# Changing a minibinder step by step against an NttA domain protein

The target was a T2SS substrate NttA domain-containing protein from Gammaproteobacteria.

Target sequence: MKNIIFTTLLLASVSIQAQEVSKEQWVAGMKTALPAHFCQQAQYFRQCFNVTAIECEEVAASTTRICLNELNSQIPITLVQPRDGTMWGSKVGACAGTAYETSLIRKRIANDKCNNISNWQ

Starting minibinder, 71 residues: VPPSSSSMSRARYFAAQFALHFYLENFAGSDFEDPELGRLAREALEAESRGDVEEFERRFEEFLRRLEELQ

Modelled complex:
Amino acid sequence: MKNIIFTTLLLASVSIQAQEVSKEQWVAGMKTALPAHFCQQAQYFRQCFNVTAIECEEVAASTTRICLNELNSQIPITLVQPRDGTMWGSKVGACAGTAYETSLIRKRIANDKCNNISNWQ
Amino acid sequence: VPPSSSSMSRARYFAAQFALHFYLENFAGSDFEDPELGRLAREALEAESRGDVEEFERRFEEFLRRLEELQ
Repeated sequence: MKNIIFTTLLLASVSIQAQEVSKEQWVAGMKTALPAHFCQQAQYFRQCFNVTAIECEEVAASTTRICLNELNSQIPITLVQPRDGTMWGSKVGACAGTAYETSLIRKRIANDKCNNISNWQ
Repeated sequence: VPPSSSSMSRARYFAAQFALHFYLENFAGSDFEDPELGRLAREALEAESRGDVEEFERRFEEFLRRLEELQ
């Protein structure tokens, strides 16, 4: 009798179909996703500040962590997607973007595009 | 609606920019996608690319309202 058992159970444990994500998982994802998005070459945070890509990501990562800590008690222990992740992403984005500008005010580039949000893009 | 109500604050712009892209990157084409949210996000970002800040903000407001209706 041959008992060949494939250990494909590891692949079945991936919960990509689950609508729910833990606060811990969502927060960890946000710490990477938000700085990466803000610091894309075309973004306001890159174009309108005298920063390198590395400097942008360091500051954005710092402000993201600060904002996640400030919002921590309000973020649900379980986030129901797409509503909760998107809604809390909006709040963290507002907080982190504002903190980024404040911490880099001396490096802000003053021109027509950067001085008027209606001109951005 | 007065033209001044179409002025978008910087914080609101940061909120919109991240949330719309976050939604499209994580949920568009997934089992969790809401077709209406996807449409609104794409229309908002298209308006932004044209410099139509008033339409960008309006689409983002509709996006948030639809988002709250989920659940």

The site was mostly helical. Target Met30, Leu34, His37, Tyr44 and Phe45 offered largely nonpolar surface beside a stretch of small residues, including Gly85, Thr86, Gly89, Ser90, Ala94 and Gly97. Target Pro82, Arg83 and Met87 lay toward one end, with Glu101, Ile117 and Trp120 toward the other. The binder made contact mainly through its first and third helices.

All structures and outcomes here come from computation, not from experiment. Each step changed the binder and compared it with the baseline, the best design up to that point.

## Step 1: A19T, H21L, Y23A, V53S

When this variant was assessed, it was predicted to bind far less strongly than the baseline. Binder Ala19 had rested on target Ser90, His21 on His37, Tyr23 on Pro82, and Val53 on Ser118. The variant had no reliable placement, so its contacts could not be read. A branched threonine may have crowded position 19, and alanine removed the ring at 23, but neither effect was isolated.

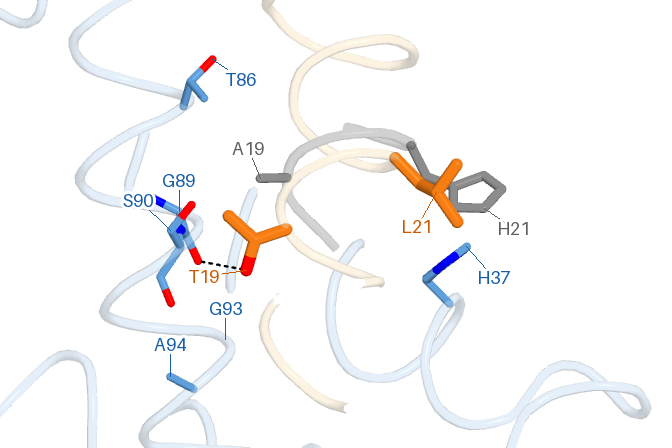
A19T and H21L near target His37 and Ser90, with old side chains in gray, new ones in orange and target residues in blue. Each close-up shows one of several predicted models, with close polar atoms joined by dashes; the text counts only contacts that most of the models share.

## Step 2: A15L, Q17M, F18E, F27K

With these changes in the sequence, predicted affinity was much lower, and the docking became uncertain. Binder Phe18 had nestled among target Met30, Leu34, His37 and Gly89, a largely nonpolar setting where glutamate would be costly to bury. Leucine added bulk where binder Ala15 met target Ser90 and Ala94, and lysine replaced the Phe27 ring on target Gln81 and Pro82. Binder Gln17 had only grazed target His37 and Gln43.

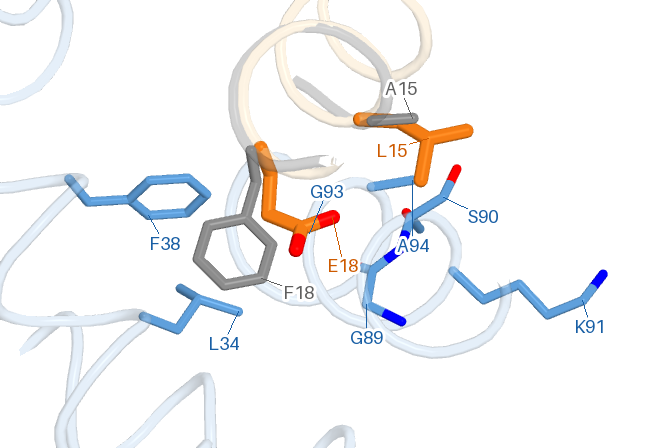
F18E and A15L near target Leu34, Ser90 and Ala94, with the variant laid onto the earlier pose.

## Step 3: L67Y, L70W

The prediction marked this variant as strongly affinity-lowering. Binder Leu67, in the third helix, had lain against target Arg83, Thr86 and Met87, while Leu70 in the tail touched Pro82 and Arg83. No dependable complex emerged. Both changes kept hydrophobic character but added rigid rings, which may have been too bulky here.

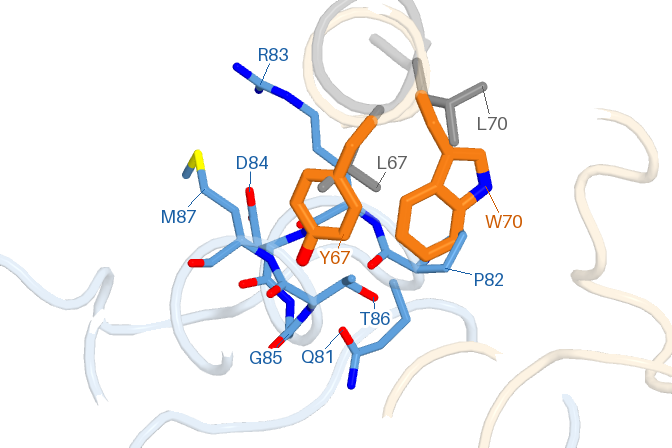
L67Y and L70W near target Pro82, Arg83, Thr86 and Met87, with the variant laid onto the earlier pose.

## Step 4: A15L, F18I, Y23Q, L67Y

For this variant, computed affinity decreased sharply relative to the baseline, and the binding mode was unresolved. A15L and L67Y again enlarged side chains facing the target helix that carries Thr86 and Ser90. F18I traded the flat ring by target Leu34 for a branched chain, and Y23Q removed the ring on target Pro82. Any of these could have spoiled the fit.

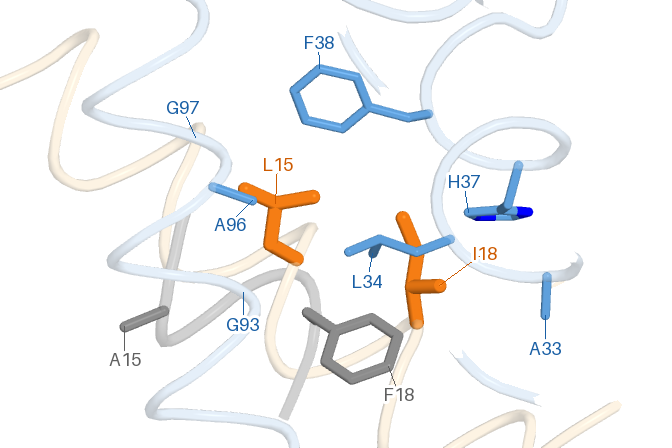
F18I and A15L near target Leu34, His37 and Gly93.

## Step 5: R10Y, L70E

Together, these changes pushed predicted binding downward. Binder Arg10 had formed a salt bridge with target Glu101 and a hydrogen bond to Tyr44, despite the like charge of nearby Arg108. Tyr10 instead leaned on target Tyr44 and Ile117 and hydrogen-bonded to the backbone of Cys114, Asn116 and Ile117. Binder Glu70 only brushed target Arg83.

Binder Ala11 and Tyr13 gained contacts, but Phe14 lost its hold on target Gly97, Thr98 and Glu101. The new hydrogen bonds apparently did not repay the lost salt bridge and packing.

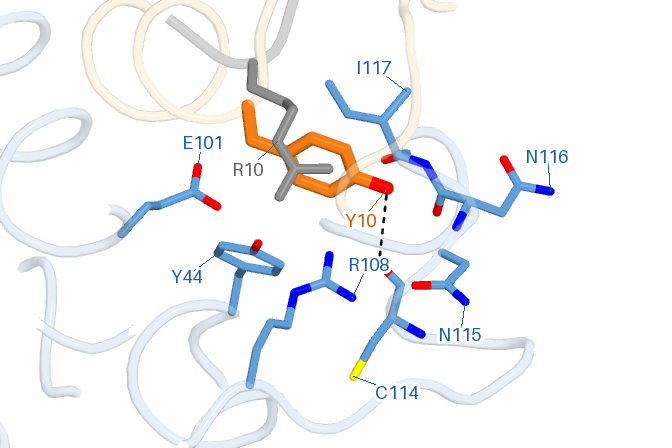
R10Y near target Tyr44, Glu101 and Ile117.

## Step 6: A15E, E68P

On assessment, this variant was expected to bind much more weakly than the baseline. It could not be placed with confidence. Like leucine earlier, glutamate probably overfilled the space between binder position 15 and target Ser90 and Ala94. Binder Glu68 had scarcely reached target Arg83, but proline could have distorted the end of the third helix, so the cause remained open.

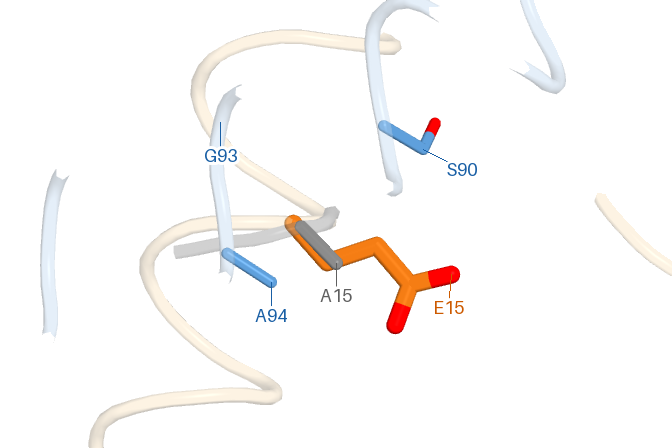
A15E facing target Ser90, Gly93 and Ala94.

## Step 7: N26E, S30T, V53Y, E68Q

Once these changes were in place, predicted affinity was higher. Binder Val53 had touched target Ser118. The longer Tyr53 kept that contact, reached target Gln121 and hydrogen-bonded to its backbone. Binder Gln68 lost the faint touch on target Arg83, while the backbone of binder Leu70 gained a hydrogen bond to that arginine. Positions 26 and 30 had no lasting target contact before or after.

The tyrosine's reach was a plausible contributor, though it was not tested alone. All four changes were carried into the new baseline.

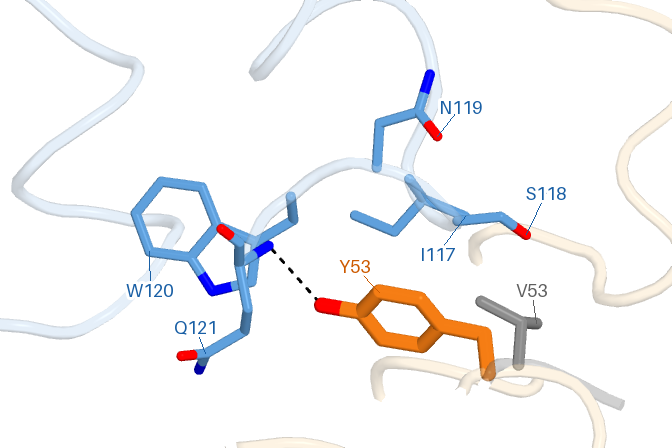
V53Y beside target Ser118, Trp120 and Gln121.

## Step 8: Y23L, F27L

This pair was classed by the prediction as heavily affinity-lowering. In the baseline, binder Tyr23 covered target Pro82 and Thr86, and Phe27 covered Gln81 and Pro82. The variant lacked a trustworthy pose. Aromatic faces stack well against proline, and the result suggested that hydrophobicity alone could not replace this pair of rings.

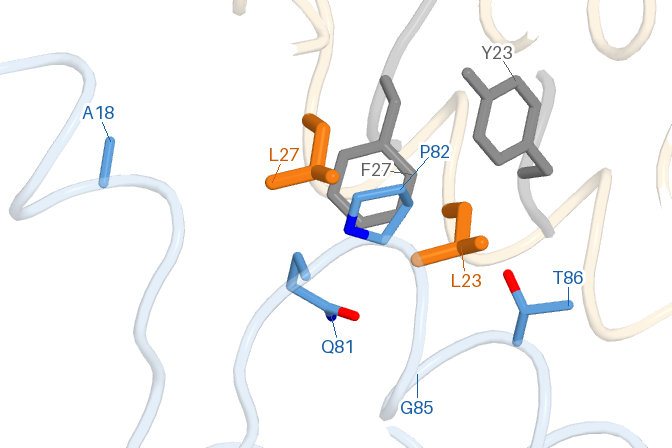
Y23L and F27L near target Gln81, Pro82 and Thr86.

## Step 9: P3Q, R10L, Y53Q, L67K

Here modelled affinity fell far below that of the baseline, with no settled docking. R10L removed the charge that paired with target Glu101, and L67K put a positive charge near target Arg83. Y53Q gave up the ring by target Ser118 and Gln121, and P3Q changed a loop residue that had touched target Asn116. The electrostatics looked unfavorable, but the effects could not be separated.

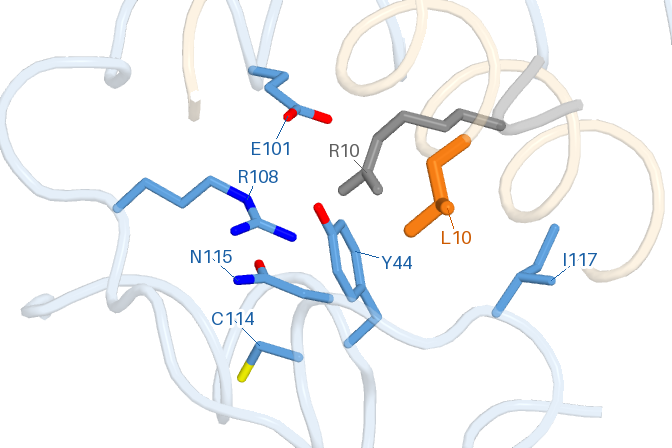
R10L near target Tyr44, Glu101 and Arg108.

## Step 10: F22Y, L70Q

These changes moved predicted binding upward. Binder Phe22 had sat against target Met30, Gly85 and Thr86. Tyr22 preserved that packing and added hydrogen bonds to target Trp26 and Gln81. Binder Gln70 gave up leucine's contact with target Pro82 and the backbone bond to Arg83, which it now only skimmed. Binder His21 gained a hydrogen bond to target His37.

A hydroxyl that finds polar partners without displacing its ring is a likely source of improvement, although L70Q may have contributed. Both changes entered the baseline.

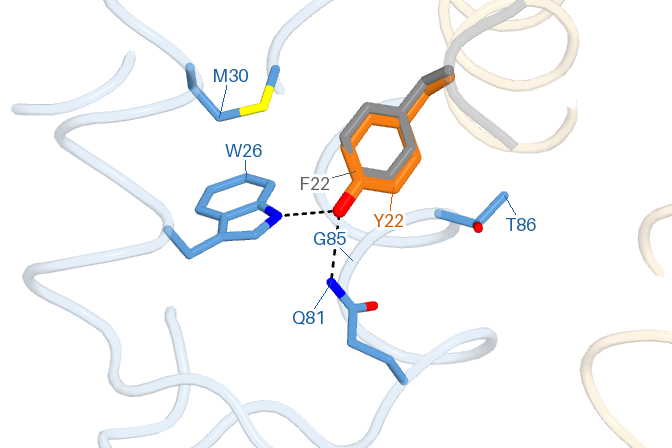
F22Y among target Trp26, Met30, Gln81 and Thr86.

## Step 11: F14S, Q17E

When binding was computed for this variant, it came out far weaker than the baseline, and the pose was uncertain. Binder Phe14 had spanned target Tyr44, Phe45, Gly97, Thr98 and Glu101, a surface that serine is too small to cover. Q17E also put a charge on a binder residue that by now hydrogen-bonded to target His37.

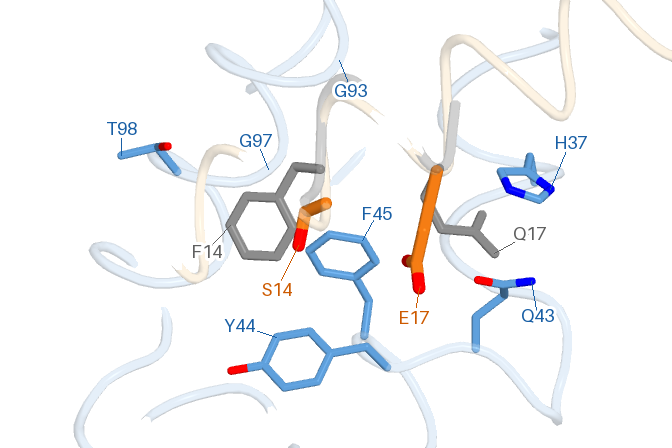
F14S and Q17E near target His37, Tyr44 and Phe45, with the variant laid onto the earlier pose.

## Step 12: Q17S, F18V, F27Q, F32W

With this set in the sequence, expected affinity was much lower, and the binder shifted on the target. Binder Val18 lay on target Thr63, Ile66, Cys67 and Ala99, having left the Met30 and Leu34 patch. Ser17 lost the bond to target His37 and grazed Glu70. Gln27 and Trp32 made no stable contact, where the phenylalanines had met target Gln81, Pro82 and Gln19.

Binder Tyr13, Phe14 and Ala15 also lost contacts. Removing the rings at 18 and 27 may have left too little to hold the original orientation.

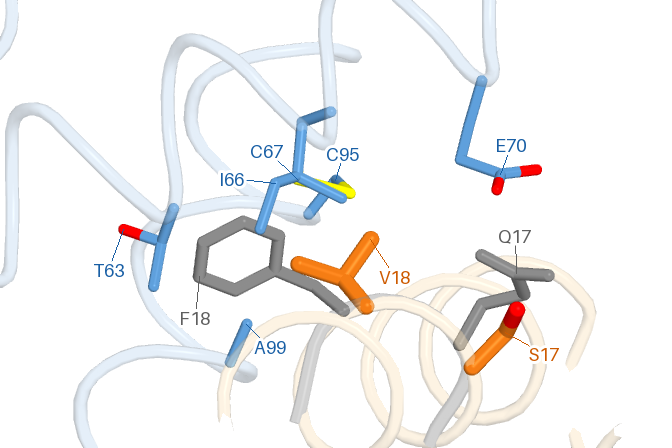
F18V and Q17S near target Thr63, Ile66, Cys67 and Glu70, with the old binder laid onto the new pose.

## Step 13: F14S, F32E

The model labelled this variant as markedly affinity-lowering. Binder Ser14 retained only target Phe45 from the broad patch its ring had covered. Glu32, in a loop, still touched target Gln19 and added Ala18. Binder Gln17 gained a hydrogen bond to target Gln43, but His21 lost its bond to His37, and Leu64 left Met87. As F14S was shared with step 11, the missing ring was the likelier cause.

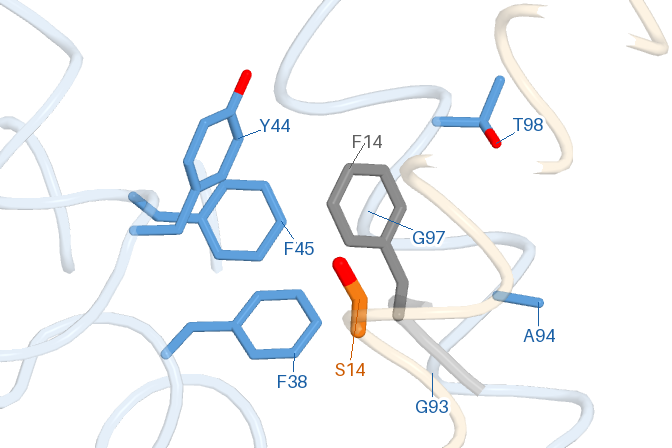
F14S near target Tyr44, Phe45 and Gly97.

## Step 14: M8Q, F27L, F32Y, Q68Y

Predicted affinity for this variant dropped steeply relative to the baseline, and no credible placement was found. F27L again removed a ring from target Pro82. Q68Y added bulk where binder Gln68 now lay on target Met87, and F32Y added a hydroxyl near target Gln19. Binder Met8 had made no persistent contact. The recurrence of F27L made it a suspect, without proving it responsible.

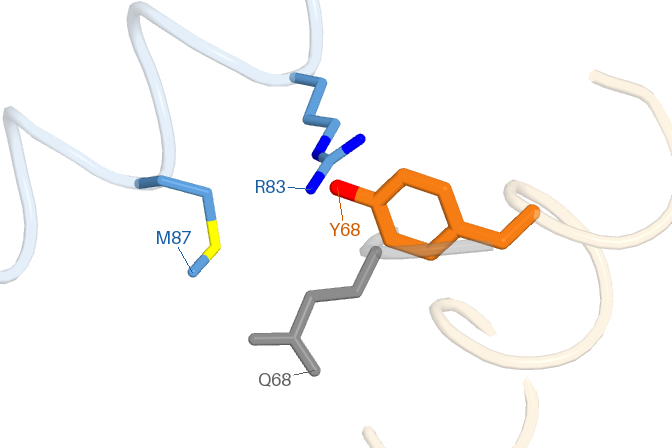
Q68Y near target Arg83 and Met87, with the variant laid onto the earlier pose.

## Step 15: F18L, F63V

This pair drove modelled binding downward. Binder Leu18 kept the phenylalanine's partners, target Met30, Leu34, His37 and Gly89, and also reached Phe38 and Gly93. Val63 lost the contact Phe63 had made with target Thr86. Binder Met8, Arg10 and Leu67 gained contacts, while Phe14, His21 and Leu64 lost some.

Leucine fitted the site, but touching more residues did not ensure a better design. The loss could have come from either missing ring.

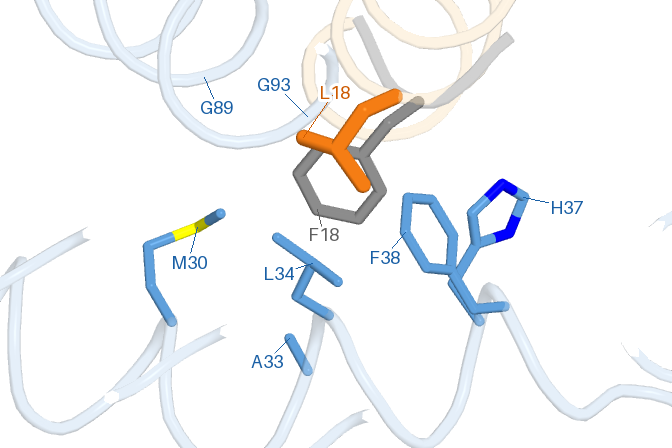
F18L among target Met30, Leu34, His37 and Phe38.

## Step 16: Y22F, Y53V, Q68E, Q70L

This variant was assessed as binding far less strongly than the baseline in the prediction. All four positions had returned to their starting residues. Binder Phe22 lost the hydrogen bonds to target Trp26 and Gln81, along with the Met30 contact. Val53 did not reach target Trp120, where Tyr53 had come to rest. Glu68 left target Met87 and grazed Arg83, while Leu70 regained Pro82.

The hydrogen bonds to target His37 also disappeared. The result supported these four baseline residues as a group.

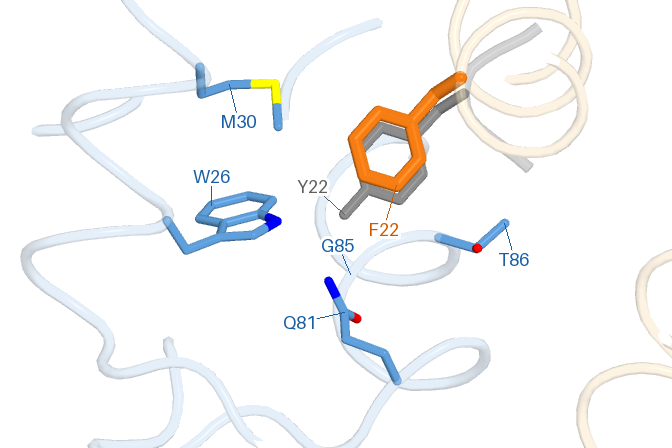
Y22F near target Trp26, Met30 and Gln81.

## Step 17: H21L, L64M

With both changes in, predicted affinity was about unchanged, and the baseline stayed. Binder Leu21 still lay against target His37, although neither it nor Gln17 hydrogen-bonded there. Met64 only brushed target Met87 and Ser90, whereas Leu64 had sat firmly on Met87. Binder Phe14 lost target Glu101, while Met8 and Arg10 reached Trp120, and Arg10 bonded to the Ser118 backbone. The hydrogen bonds to His37 thus seemed dispensable, or were offset by these gains.

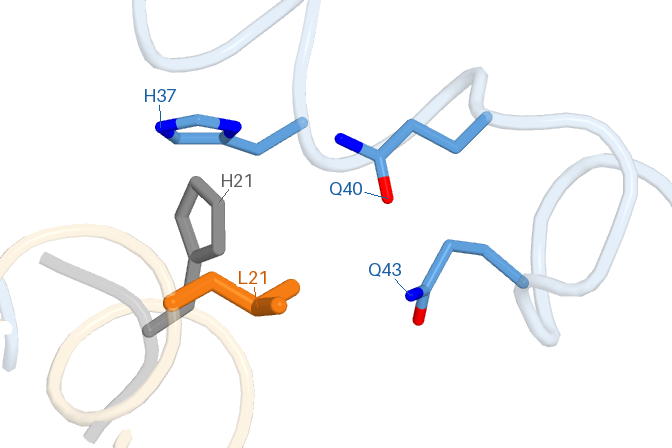
H21L near target His37, Gln40 and Gln43.

## Step 18: F14Y, Y23N, Y53M, Q68M

The prediction rated this variant as severely affinity-lowering, with no reliable complex. F14Y added a hydroxyl by target Tyr44 and Phe45, where it may have lacked room or a partner. Y23N and Y53M removed rings from target Pro82 and Trp120, and Q68M changed the residue on target Met87. The result could not be pinned on any one change.

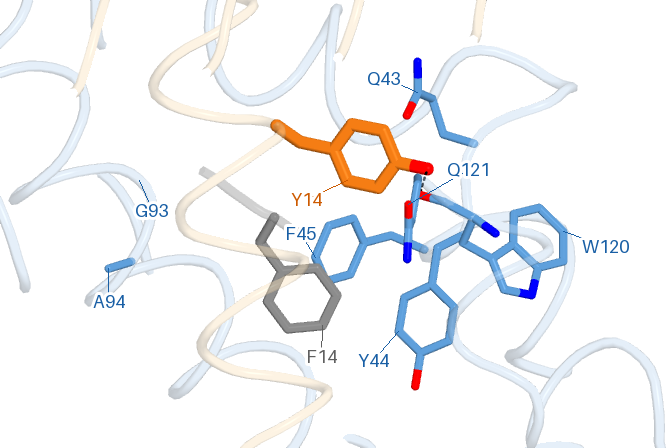
F14Y near target Tyr44, Phe45 and Ala94.

## The final design and what the target wants

The best design was the one from step 10, carrying F22Y, N26E, S30T, V53Y, E68Q and L70Q. It was predicted to bind better than the start, with a confidently modelled interface.

Final sequence: VPPSSSSMSRARYFAAQFALHYYLEEFAGTDFEDPELGRLAREALEAESRGDYEEFERRFEEFLRRLQEQQ

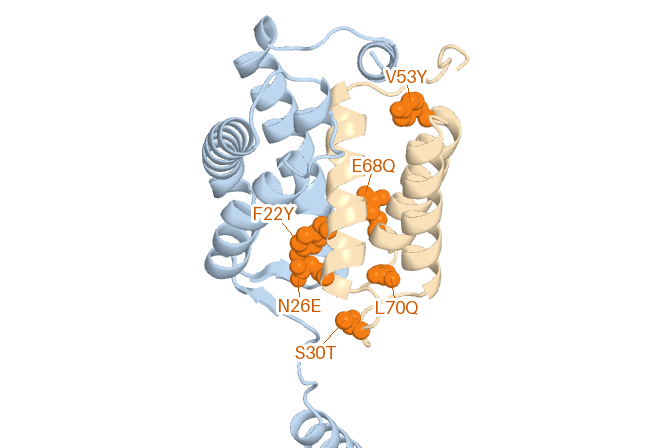
The whole final complex, with the target in pale blue, the binder in pale orange and side chains that differ from the start as orange spheres.

Because changes always came in groups, the preferences at single positions are inferences. The predictions favored an aromatic face along the binder's first helix: Phe14 against target Tyr44 and Phe45, Phe18 against Met30 and Leu34, and Tyr23 and Phe27 around Pro82. Position 22 suited tyrosine, whose hydroxyl reached target Trp26 and Gln81. Alanines at 15 and 19 fitted close to target Ser90, and Arg10 complemented target Glu101.

On the third helix, the predictions favored Tyr53 near target Trp120, with Phe63 and Leu67 over Thr86 and Met87. Binder positions 21 and 64 tolerated other hydrophobic residues, and position 70 accepted glutamine. They disfavored designs that stripped the central rings, enlarged the alanines, removed the charge at 10, or put an aromatic or charged side chain at 67.